# Nanobody design against an Aquimarina DUF6973 protein

The target is a DUF6973 domain-containing protein from Aquimarina.

Target sequence: MNIWRVIKGLAFKELRRLALLFIRHPLKIYPTFRATKETIAICDRLYDKVHHGHGPANAFRHALWNALIARHAYAITGNAEAAASWVKQFTDLHEELSPNNAIEKAMDLHNNRIGRELFLMNPENSTAAIMELIRSQVAEAVLISKQQDIKKYPNQLICIE

Starting nanobody, numbered sequentially: QVQLVETGGGLVQAGGSLRLSCAASGNTKYILERGWYRQAPGKQRELVAAIRIDGETDYADSVQGRFTISRDNAKNAVYLQMNSLTPEDTAVYFCNAQRYSGKRLTRQDDYWGQGTQVTVSS

Folding the sequences together gives this model.
Amino acid sequence: MNIWRVIKGLAFKELRRLALLFIRHPLKIYPTFRATKETIAICDRLYDKVHHGHGPANAFRHALWNALIARHAYAITGNAEAAASWVKQFTDLHEELSPNNAIEKAMDLHNNRIGRELFLMNPENSTAAIMELIRSQVAEAVLISKQQDIKKYPNQLICIE
Amino acid sequence: QVQLVETGGGLVQAGGSLRLSCAASGNTKYILERGWYRQAPGKQRELVAAIRIDGETDYADSVQGRFTISRDNAKNAVYLQMNSLTPEDTAVYFCNAQRYSGKRLTRQDDYWGQGTQVTVSS
Repeated sequence: MNIWRVIKGLAFKELRRLALLFIRHPLKIYPTFRATKETIAICDRLYDKVHHGHGPANAFRHALWNALIARHAYAITGNAEAAASWVKQFTDLHEELSPNNAIEKAMDLHNNRIGRELFLMNPENSTAAIMELIRSQVAEAVLISKQQDIKKYPNQLICIE
Repeated sequence: QVQLVETGGGLVQAGGSLRLSCAASGNTKYILERGWYRQAPGKQRELVAAIRIDGETDYADSVQGRFTISRDNAKNAVYLQMNSLTPEDTAVYFCNAQRYSGKRLTRQDDYWGQGTQVTVSS
């Protein structure tokens, strides 16, 4: 995710919401930025530009993004539940502000949750361990065509392409 | 092992409210989901509400907007606030906890409470 592209597309009211979220959580600024850069770099290396679509590579990016933000926030604060709670607030806001349609947003929110839960299951995992865990989950990703089918796969990554 | 103890059931008039509590004790590591199920006489046990480790909630359609699941991690407890009760809500309510393995989100064990009776009179 390129933060400059998101910022350029936002109205003032939407930018205020993002700013207020970080003002309330100043210790989360650096870990969120660092994790976002890492996620993009990893995804570019593994998938080139394919991860910007809606297939398994996109599912990988969303899960990794959430897990890495939580991991880096945890490294600073020492509180895994607070780290996951922060990630949920931040990535939910990101999805709310995105131009995606309803099924795309539901897919992304679902995959975001999987990433947060994988972090919560073992908060001490290294970045490399988290990446490999999510790669194994992508191998089992499920293709869906209807939003209501997402609930059938609560513990698997999902894609629409 | 995890032990789950429900409290808060009872008799209430239609339109009333009850709050159920479920305290967990024992090894609660890797509990991914906590929830409430109910079983009326002659019917199958059904999900009422669930809360996942990351805070996401899910509700049965029949209780959406009337019931609220919440948790207190410090007390290892989950709660079900039940408002606008109707006789159709009469059932034994069971607390559930689901333990998962660390690497594949593979469900390992389910734990159940003994159940608490909720009776809604018309």

All structures and binding effects here are inferred by computation, not observed in experiments.

## Candidate 1

Can a nanobody with Asp54→Thr and Lys103→Arg out-bind the starting design?

Asp54, in CDR2, forms a salt bridge with target Arg116, touches Arg113 and lies near the like-charged Glu117. Lys103, in CDR3, grazes target Leu133.

Yes, it is predicted to, and it becomes the current lead. Thr54 gives up the salt bridge but rests against target Arg116, Glu117 and Leu120, while Arg103 stays peripheral. Reaching the hydrophobic Leu120 may be what helps.

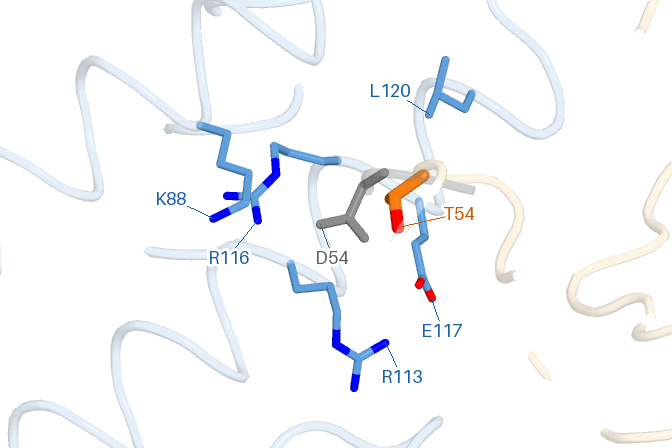
Asp54→Thr, old side chain gray and new orange, with target Arg116, Glu117 and Leu120 in blue. Each close-up shows one of several predicted models, with close polar atoms joined by dashes; some don't hold up in repeat predictions, and the text doesn't count them.

## Candidate 2

Would skipping Tyr30→Ile with Tyr100→Gly mean missing a better binder?

Tyr30, in CDR1, lies against target Met121. Tyr100, in CDR3, hydrogen-bonds to target Asn155.

No, predicted binding is about the same, so the current lead stays. Ile30 preserves the greasy contact with Met121, and Gly100 has no lasting partner. The Tyr100 hydrogen bond seems dispensable here.

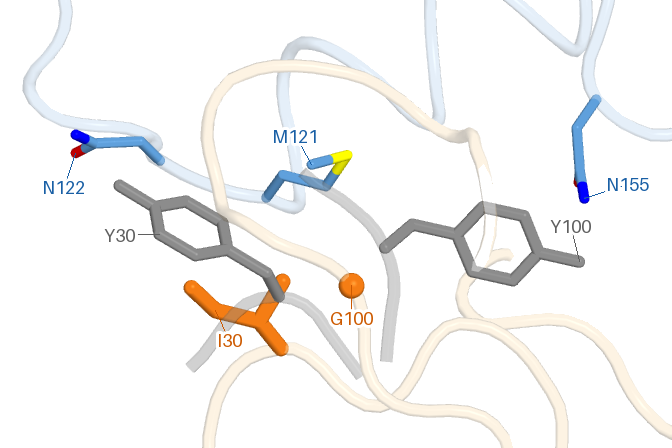
Tyr30→Ile and Tyr100→Gly with target Met121, Asn122 and Asn155.

## Candidate 3

Are Leu32→Ser and Arg104→Trp expected to enhance or reduce affinity?

Leu32, in CDR1, contacts target Glu117 and Met121. Arg104, in CDR3, only brushes target Ser136 and Gln137.

Neither is expected, and the pair is not kept. Ser32 scarcely reaches Met121, while Trp104 hydrogen-bonds to the backbone of target Ser136 and leans on Glu140. Gains in one loop may offset losses in the other.

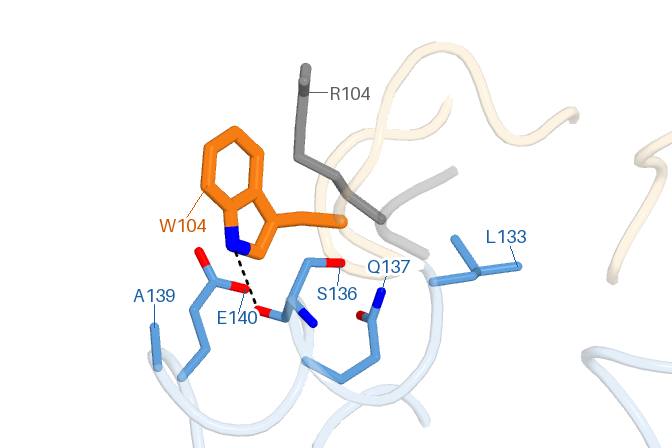
Arg104→Trp with target Ser136, Gln137 and Glu140.

## Candidate 4

Is the variant with Tyr100→Leu and Leu105→Gly predicted to be the better binder?

Tyr100 bonds to target Asn155. Leu105, in CDR3, covers target Leu118 and Met121, and its backbone hydrogen-bonds to Gln137.

No, it is predicted to be comparable, and the current lead stands. Gly105 leaves the hydrophobic patch, but Leu100 now meets Met121, perhaps making up some of the loss.

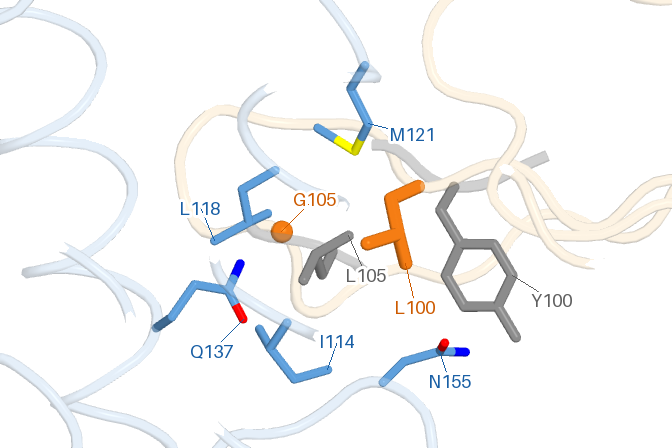
Leu105→Gly and Tyr100→Leu with target Leu118, Met121, Gln137 and Asn155.

## Candidate 5

What is the binding outcome of Tyr30→His, Arg52→Lys and Gly102→Tyr?

Tyr30 contacts target Met121, and Gly102, in CDR3, skims Met121 and Leu133. Arg52, in CDR2, sits against target Arg113, forms a salt bridge with Glu117 and hydrogen-bonds to Asn155.

A large predicted reduction, so all three are dropped. No reliable complex emerges. Lysine keeps the charge but lacks arginine's broad, forked tip, which may be needed to hold both partners. The other changes could also contribute.

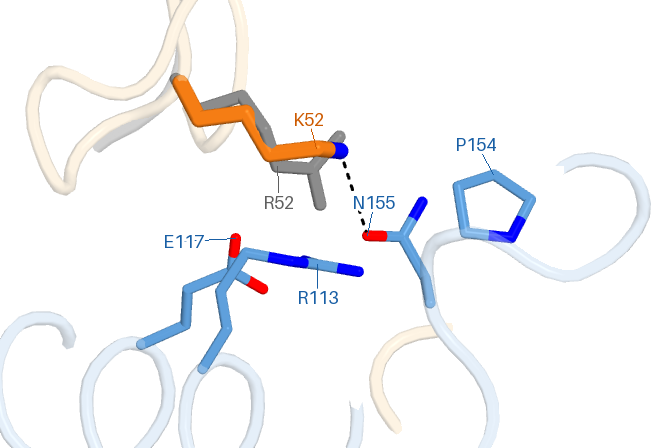
Arg52→Lys with target Arg113, Glu117 and Asn155.

## Candidate 6

Does binding survive Arg52→Trp and Thr54→Lys intact?

Arg52 links target Glu117 and Asn155, while Thr54 touches target Arg116, Glu117 and Leu120.

No, predicted binding weakens sharply, and the pair is discarded. The model cannot place this variant with confidence. Tryptophan cannot supply the salt bridge, and Lys54 would probably bring positive charge close to Arg116.

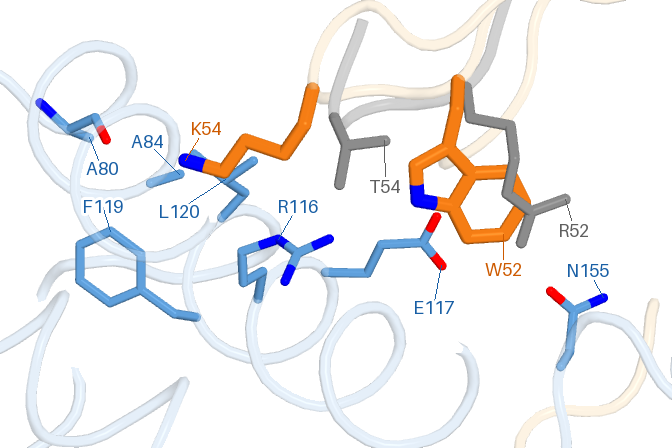
Arg52→Trp and Thr54→Lys overlaid on the earlier pose, with target Arg116, Glu117 and Asn155.

## Candidate 7

Can Tyr30→Trp, Arg52→Asp and Thr54→Leu together beat the current lead?

Tyr30 rests on target Met121, Arg52 pairs with Glu117, and Thr54 lies against Arg116 and Leu120.

No, the variant falls far short in prediction and is set aside. Its position on the target is uncertain. A plausible cause is Asp52, which would turn attraction to Glu117 into repulsion.

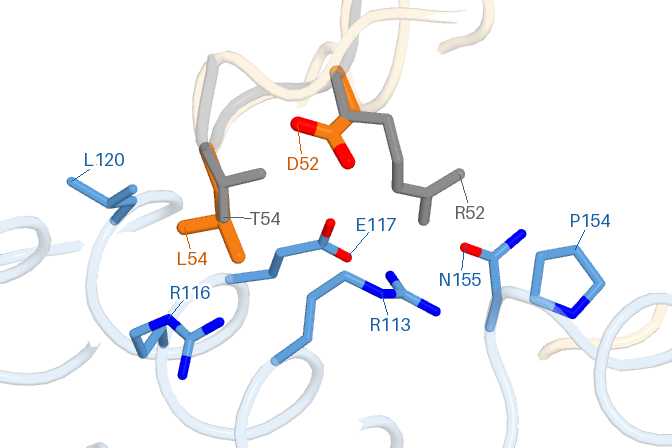
Thr54→Leu and Arg52→Asp overlaid on the earlier pose, with target Arg116, Glu117 and Leu120.

## Candidate 8

Would leaving out Tyr100→Asp with Leu105→Arg cost us a better binder?

Tyr100 contacts target Asn155, and Leu105 sits on target Leu118 and Met121.

No, predicted binding declines, so the pair can go. There is no dependable structure to inspect. Both positions have tolerated glycine, which suggests that adding charges near a hydrophobic patch costs more than losing the old side chains.

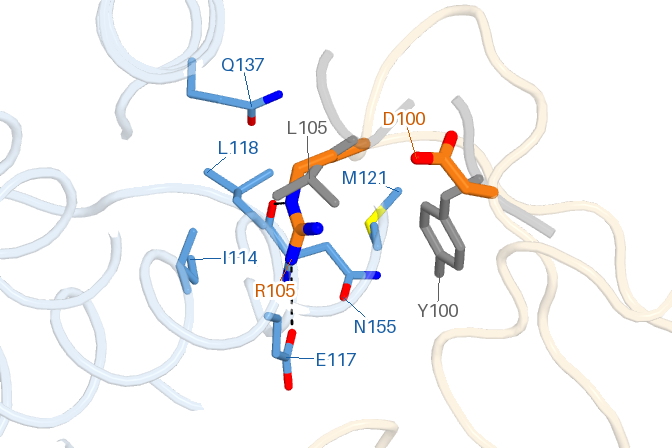
Leu105→Arg and Tyr100→Asp with target Leu118, Met121 and Asn155.

## Candidate 9

Should Ile53→Val and Thr54→Arg be expected to raise or lower affinity?

Ile53, in CDR2, nestles against target Glu117, Leu120 and Met121. Thr54 sits beside it, touching target Arg116.

They are expected to lower it greatly, and neither is kept. No convincing binding arrangement appears. Valine may underfill the hydrophobic contact, and Arg54 may be repelled by Arg116.

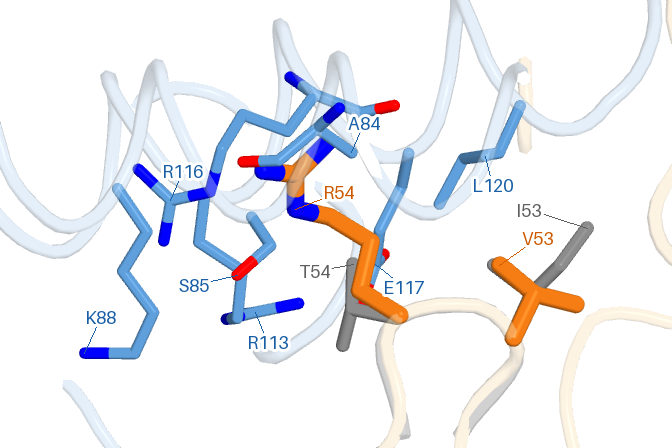
Thr54→Arg and Ile53→Val overlaid on the earlier pose, with target Arg116, Glu117 and Leu120.

## Candidate 10

Do Leu32→Asn, Thr54→Glu and Arg104→Tyr make a better predicted binder?

Leu32 touches target Glu117 and Met121, Thr54 touches Arg116, Glu117 and Leu120, and Arg104 grazes Ser136 and Gln137.

Yes, it is predicted to be far better and becomes the current lead. Asn32 keeps Met121 and adds a hydrogen bond to target Asn155. Glu54 forms a salt bridge with Arg116 while retaining Leu120, and Tyr104 settles against Ser136.

Glutamate's length seems to combine aspartate's charge pairing with threonine's packing, despite the nearby Glu117. Credit cannot be divided among the three changes.

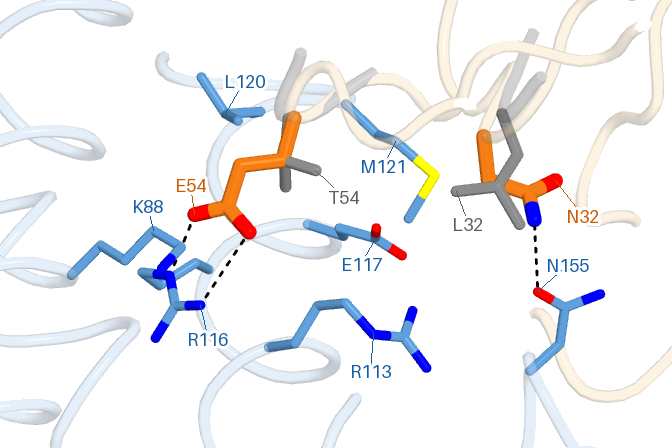
Thr54→Glu and Leu32→Asn with target Arg116, Leu120, Met121 and Asn155.

## Candidate 11

What happens to binding with Thr106→His and Arg107→Glu?

In CDR3, Thr106 contacts target Ser136 and Glu140, while Arg107 has no consistent partner.

An improvement is predicted, making this the current lead. His106 hydrogen-bonds to target Glu140 and reaches Asn155 and Gln156, and the nanobody's Tyr100 gains a bond to target Gln137. Glu107 stays unengaged, so the wider reach of the histidine ring is the likelier explanation.

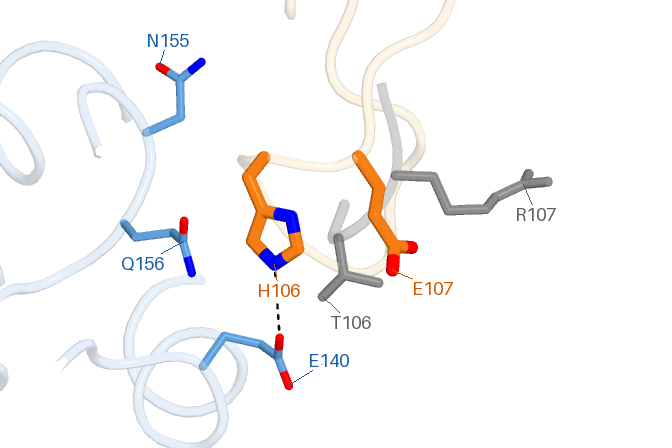
Thr106→His and Arg107→Glu, with the earlier binder overlaid on the new pose beside target Glu140, Asn155 and Gln156.

## Candidate 12

Does binding hold up under Ile53→Leu and Tyr100→His?

Ile53 contacts target Glu117, Leu120 and Met121. Tyr100 now lies on target Leu133 and bonds to Gln137.

No, it is predicted to weaken, and the current lead stays. Leu53 loses Glu117, His100 makes no stable contact, and the nanobody's Asn32 trades its bond to target Asn155 for one to Glu117. Isoleucine's branching may fit better, or Tyr100 may matter more in this lead.

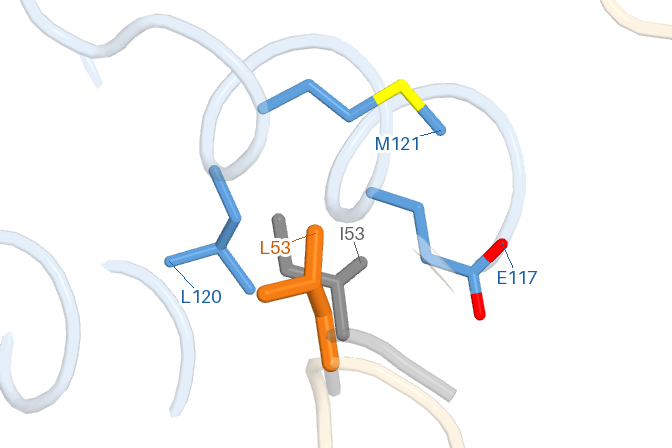
Ile53→Leu with target Glu117, Leu120 and Met121.

## Candidate 13

Can the variant with Tyr100→Glu and Leu105→Pro out-bind the current lead?

Tyr100 touches target Leu133 and Gln137. Leu105 contacts target Leu118, Met121 and Asn155, with a backbone bond to Gln137.

No, it is predicted to fall well behind and is dropped. The model finds no trustworthy pose. Proline lacks a backbone NH and could distort the loop, while Glu100 would put charge beside a hydrophobic surface.

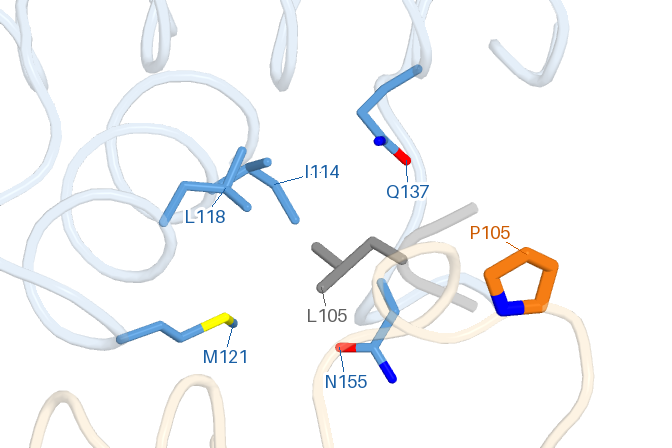
Leu105→Pro overlaid on the earlier pose, with target Leu118, Met121 and Gln137.

## Candidate 14

Would passing over Ile31→Val, Arg52→Tyr and Tyr104→Leu mean overlooking a better binder?

Ile31, in CDR1, grazes target Met121. Arg52 binds target Glu117 and Asn155, and Tyr104 leans on Glu140.

No, predicted binding drops steeply, so none is kept. Val31 still grazes Met121 and Leu104 touches target Ser136, Gln137 and Glu140, but Tyr52 hardly reaches Glu117. Several CDR1 hydrogen bonds also vanish. Losing Arg52's polar links is the likeliest cause.

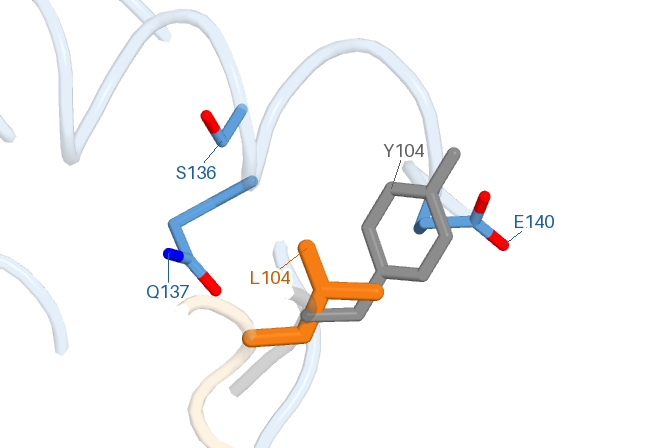
Tyr104→Leu with target Ser136, Gln137 and Glu140.

## Candidate 15

Are Tyr104→His and Leu105→His expected to strengthen or weaken affinity?

Tyr104 rests on target Glu140, and Leu105 covers target Leu118 and Met121.

They are expected to weaken it greatly and are discarded. His104 loses steady contact, and His105 leaves the hydrophobic patch for target Gln137 and Gln156. The nanobody's His106 also loses its bond to Glu140, suggesting that the disturbance spreads along CDR3.

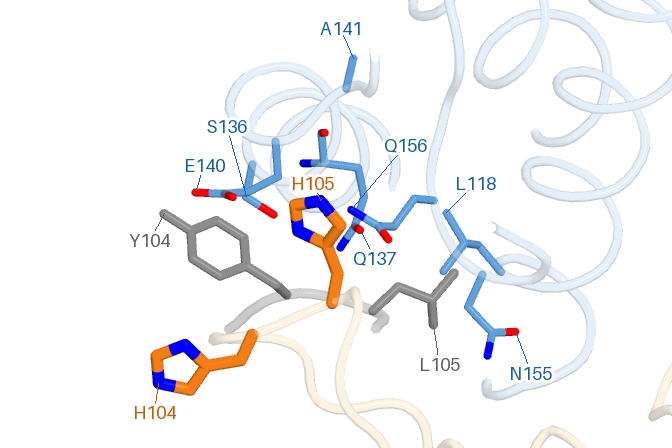
Leu105→His and Tyr104→His with target Leu118, Gln137, Glu140 and Gln156.

## Candidate 16

Is the nanobody predicted to bind better with Tyr30→Arg and Ile53→Ala?

Tyr30 now bonds backbone to backbone with target Met121 and also hydrogen-bonds to Asn122 and Asn125. Ile53 spans target Glu117, Leu120 and Met121.

No, it is predicted to bind far worse, and the current lead remains. The nanobody shifts: Arg30 holds only Met121, and Ala53 only Leu120. Removing two hydrophobic side chains around Met121 probably loosens the fit, despite new contacts elsewhere.

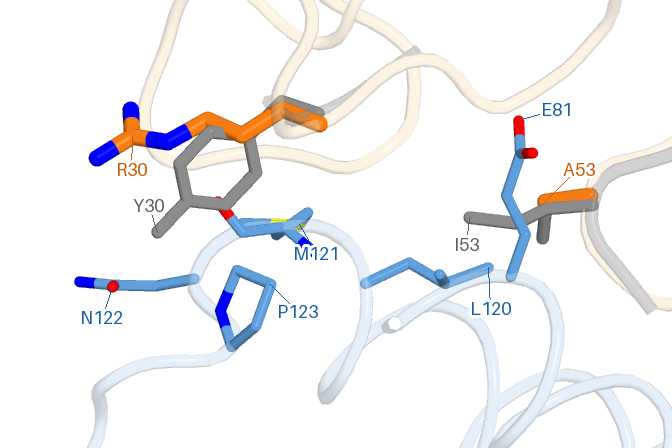
Tyr30→Arg and Ile53→Ala, with the earlier binder overlaid on the new pose beside target Leu120, Met121 and Asn122.

## Candidate 17

How does binding respond to Tyr30→Trp and Arg52→Gln?

Tyr30 engages target Met121, Asn122 and Asn125, while Arg52 bridges target Glu117 and Asn155.

With a predicted reduction, so the pair is not adopted. Trp30 keeps the backbone bond and extends to target Leu133, but loses the hydrogen bonds to both asparagines. Neutral Gln52 only skims Glu117. Broader packing apparently cannot replace these polar links.

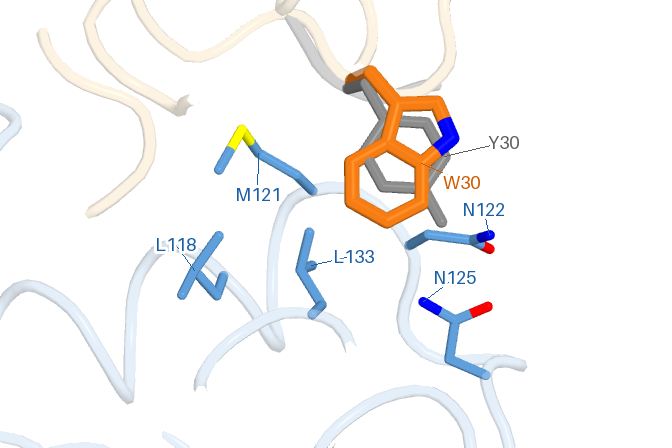
Tyr30→Trp with target Met121, Asn122, Asn125 and Leu133.

## Candidate 18

Does binding come through Glu54→Ala and His106→Thr intact?

Glu54 pairs with target Arg116 and touches Leu120. His106 bonds to target Glu140 and contacts Asn155 and Gln156.

No, it is predicted to weaken, and the current lead is retained. Ala54 touches only target Glu117. Thr106 keeps Glu140 and Gln156 but misses Asn155. Both shorter side chains give up contacts, and either could account for the decline.

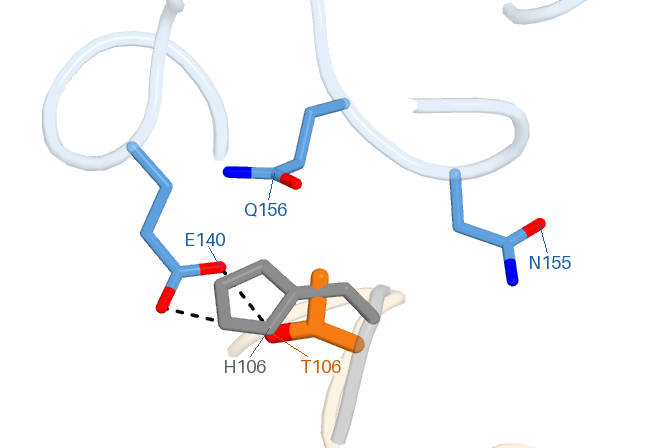
His106→Thr with target Glu140, Asn155 and Gln156.

## The resulting design

Candidate 11 is the best overall, with a confidently modelled interface and far better predicted binding than the start. It carries Leu32→Asn, Asp54→Glu, Lys103→Arg, Arg104→Tyr, Thr106→His and Arg107→Glu.

Final sequence: QVQLVETGGGLVQAGGSLRLSCAASGNTKYINERGWYRQAPGKQRELVAAIRIEGETDYADSVQGRFTISRDNAKNAVYLQMNSLTPEDTAVYFCNAQRYSGRYLHEQDDYWGQGTQVTVSS

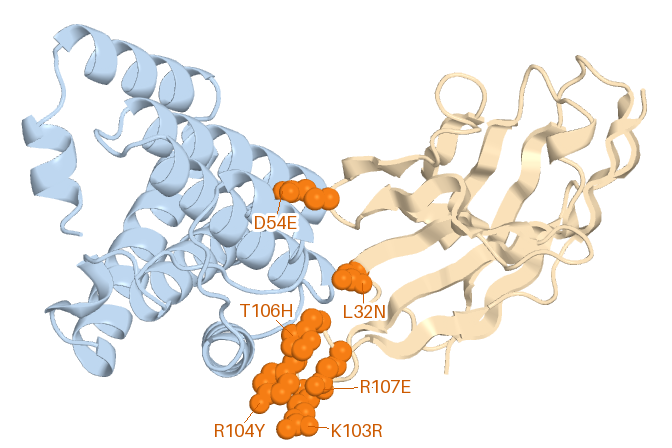
The final complex, target pale blue and nanobody pale orange, with side chains that differ from the start as orange spheres.

## What does this target want from a binder?

The predictions favor hydrophobic cover over target Leu118, Leu120 and Met121, edged with well-matched polar contacts. Because changes come in groups, each preference is an inference.

In CDR2, they favor Arg52 to link target Glu117 and Asn155; every variant replacing it fares worse, even with lysine. Ile53 suits target Leu120 and Met121, and position 54 favors glutamate, long enough to pair with Arg116 while touching Leu120.

In CDR1, they favor Tyr30 against target Met121, with hydrogen bonds to Asn122 and Asn125, and a small polar Asn32 bonding to Asn155. In CDR3, they favor Leu105 on the hydrophobic patch, Tyr100 by target Leu133 and Gln137, and the rings of Tyr104 and His106 at Glu140. Framework Arg71 and Asn73 add polar contacts with target Glu81.

The predictions argue against replacing Arg52, shrinking or reshaping Ile53, placing positive charge at 54 or negative charge at 100, and putting arginine, histidine or proline at 105.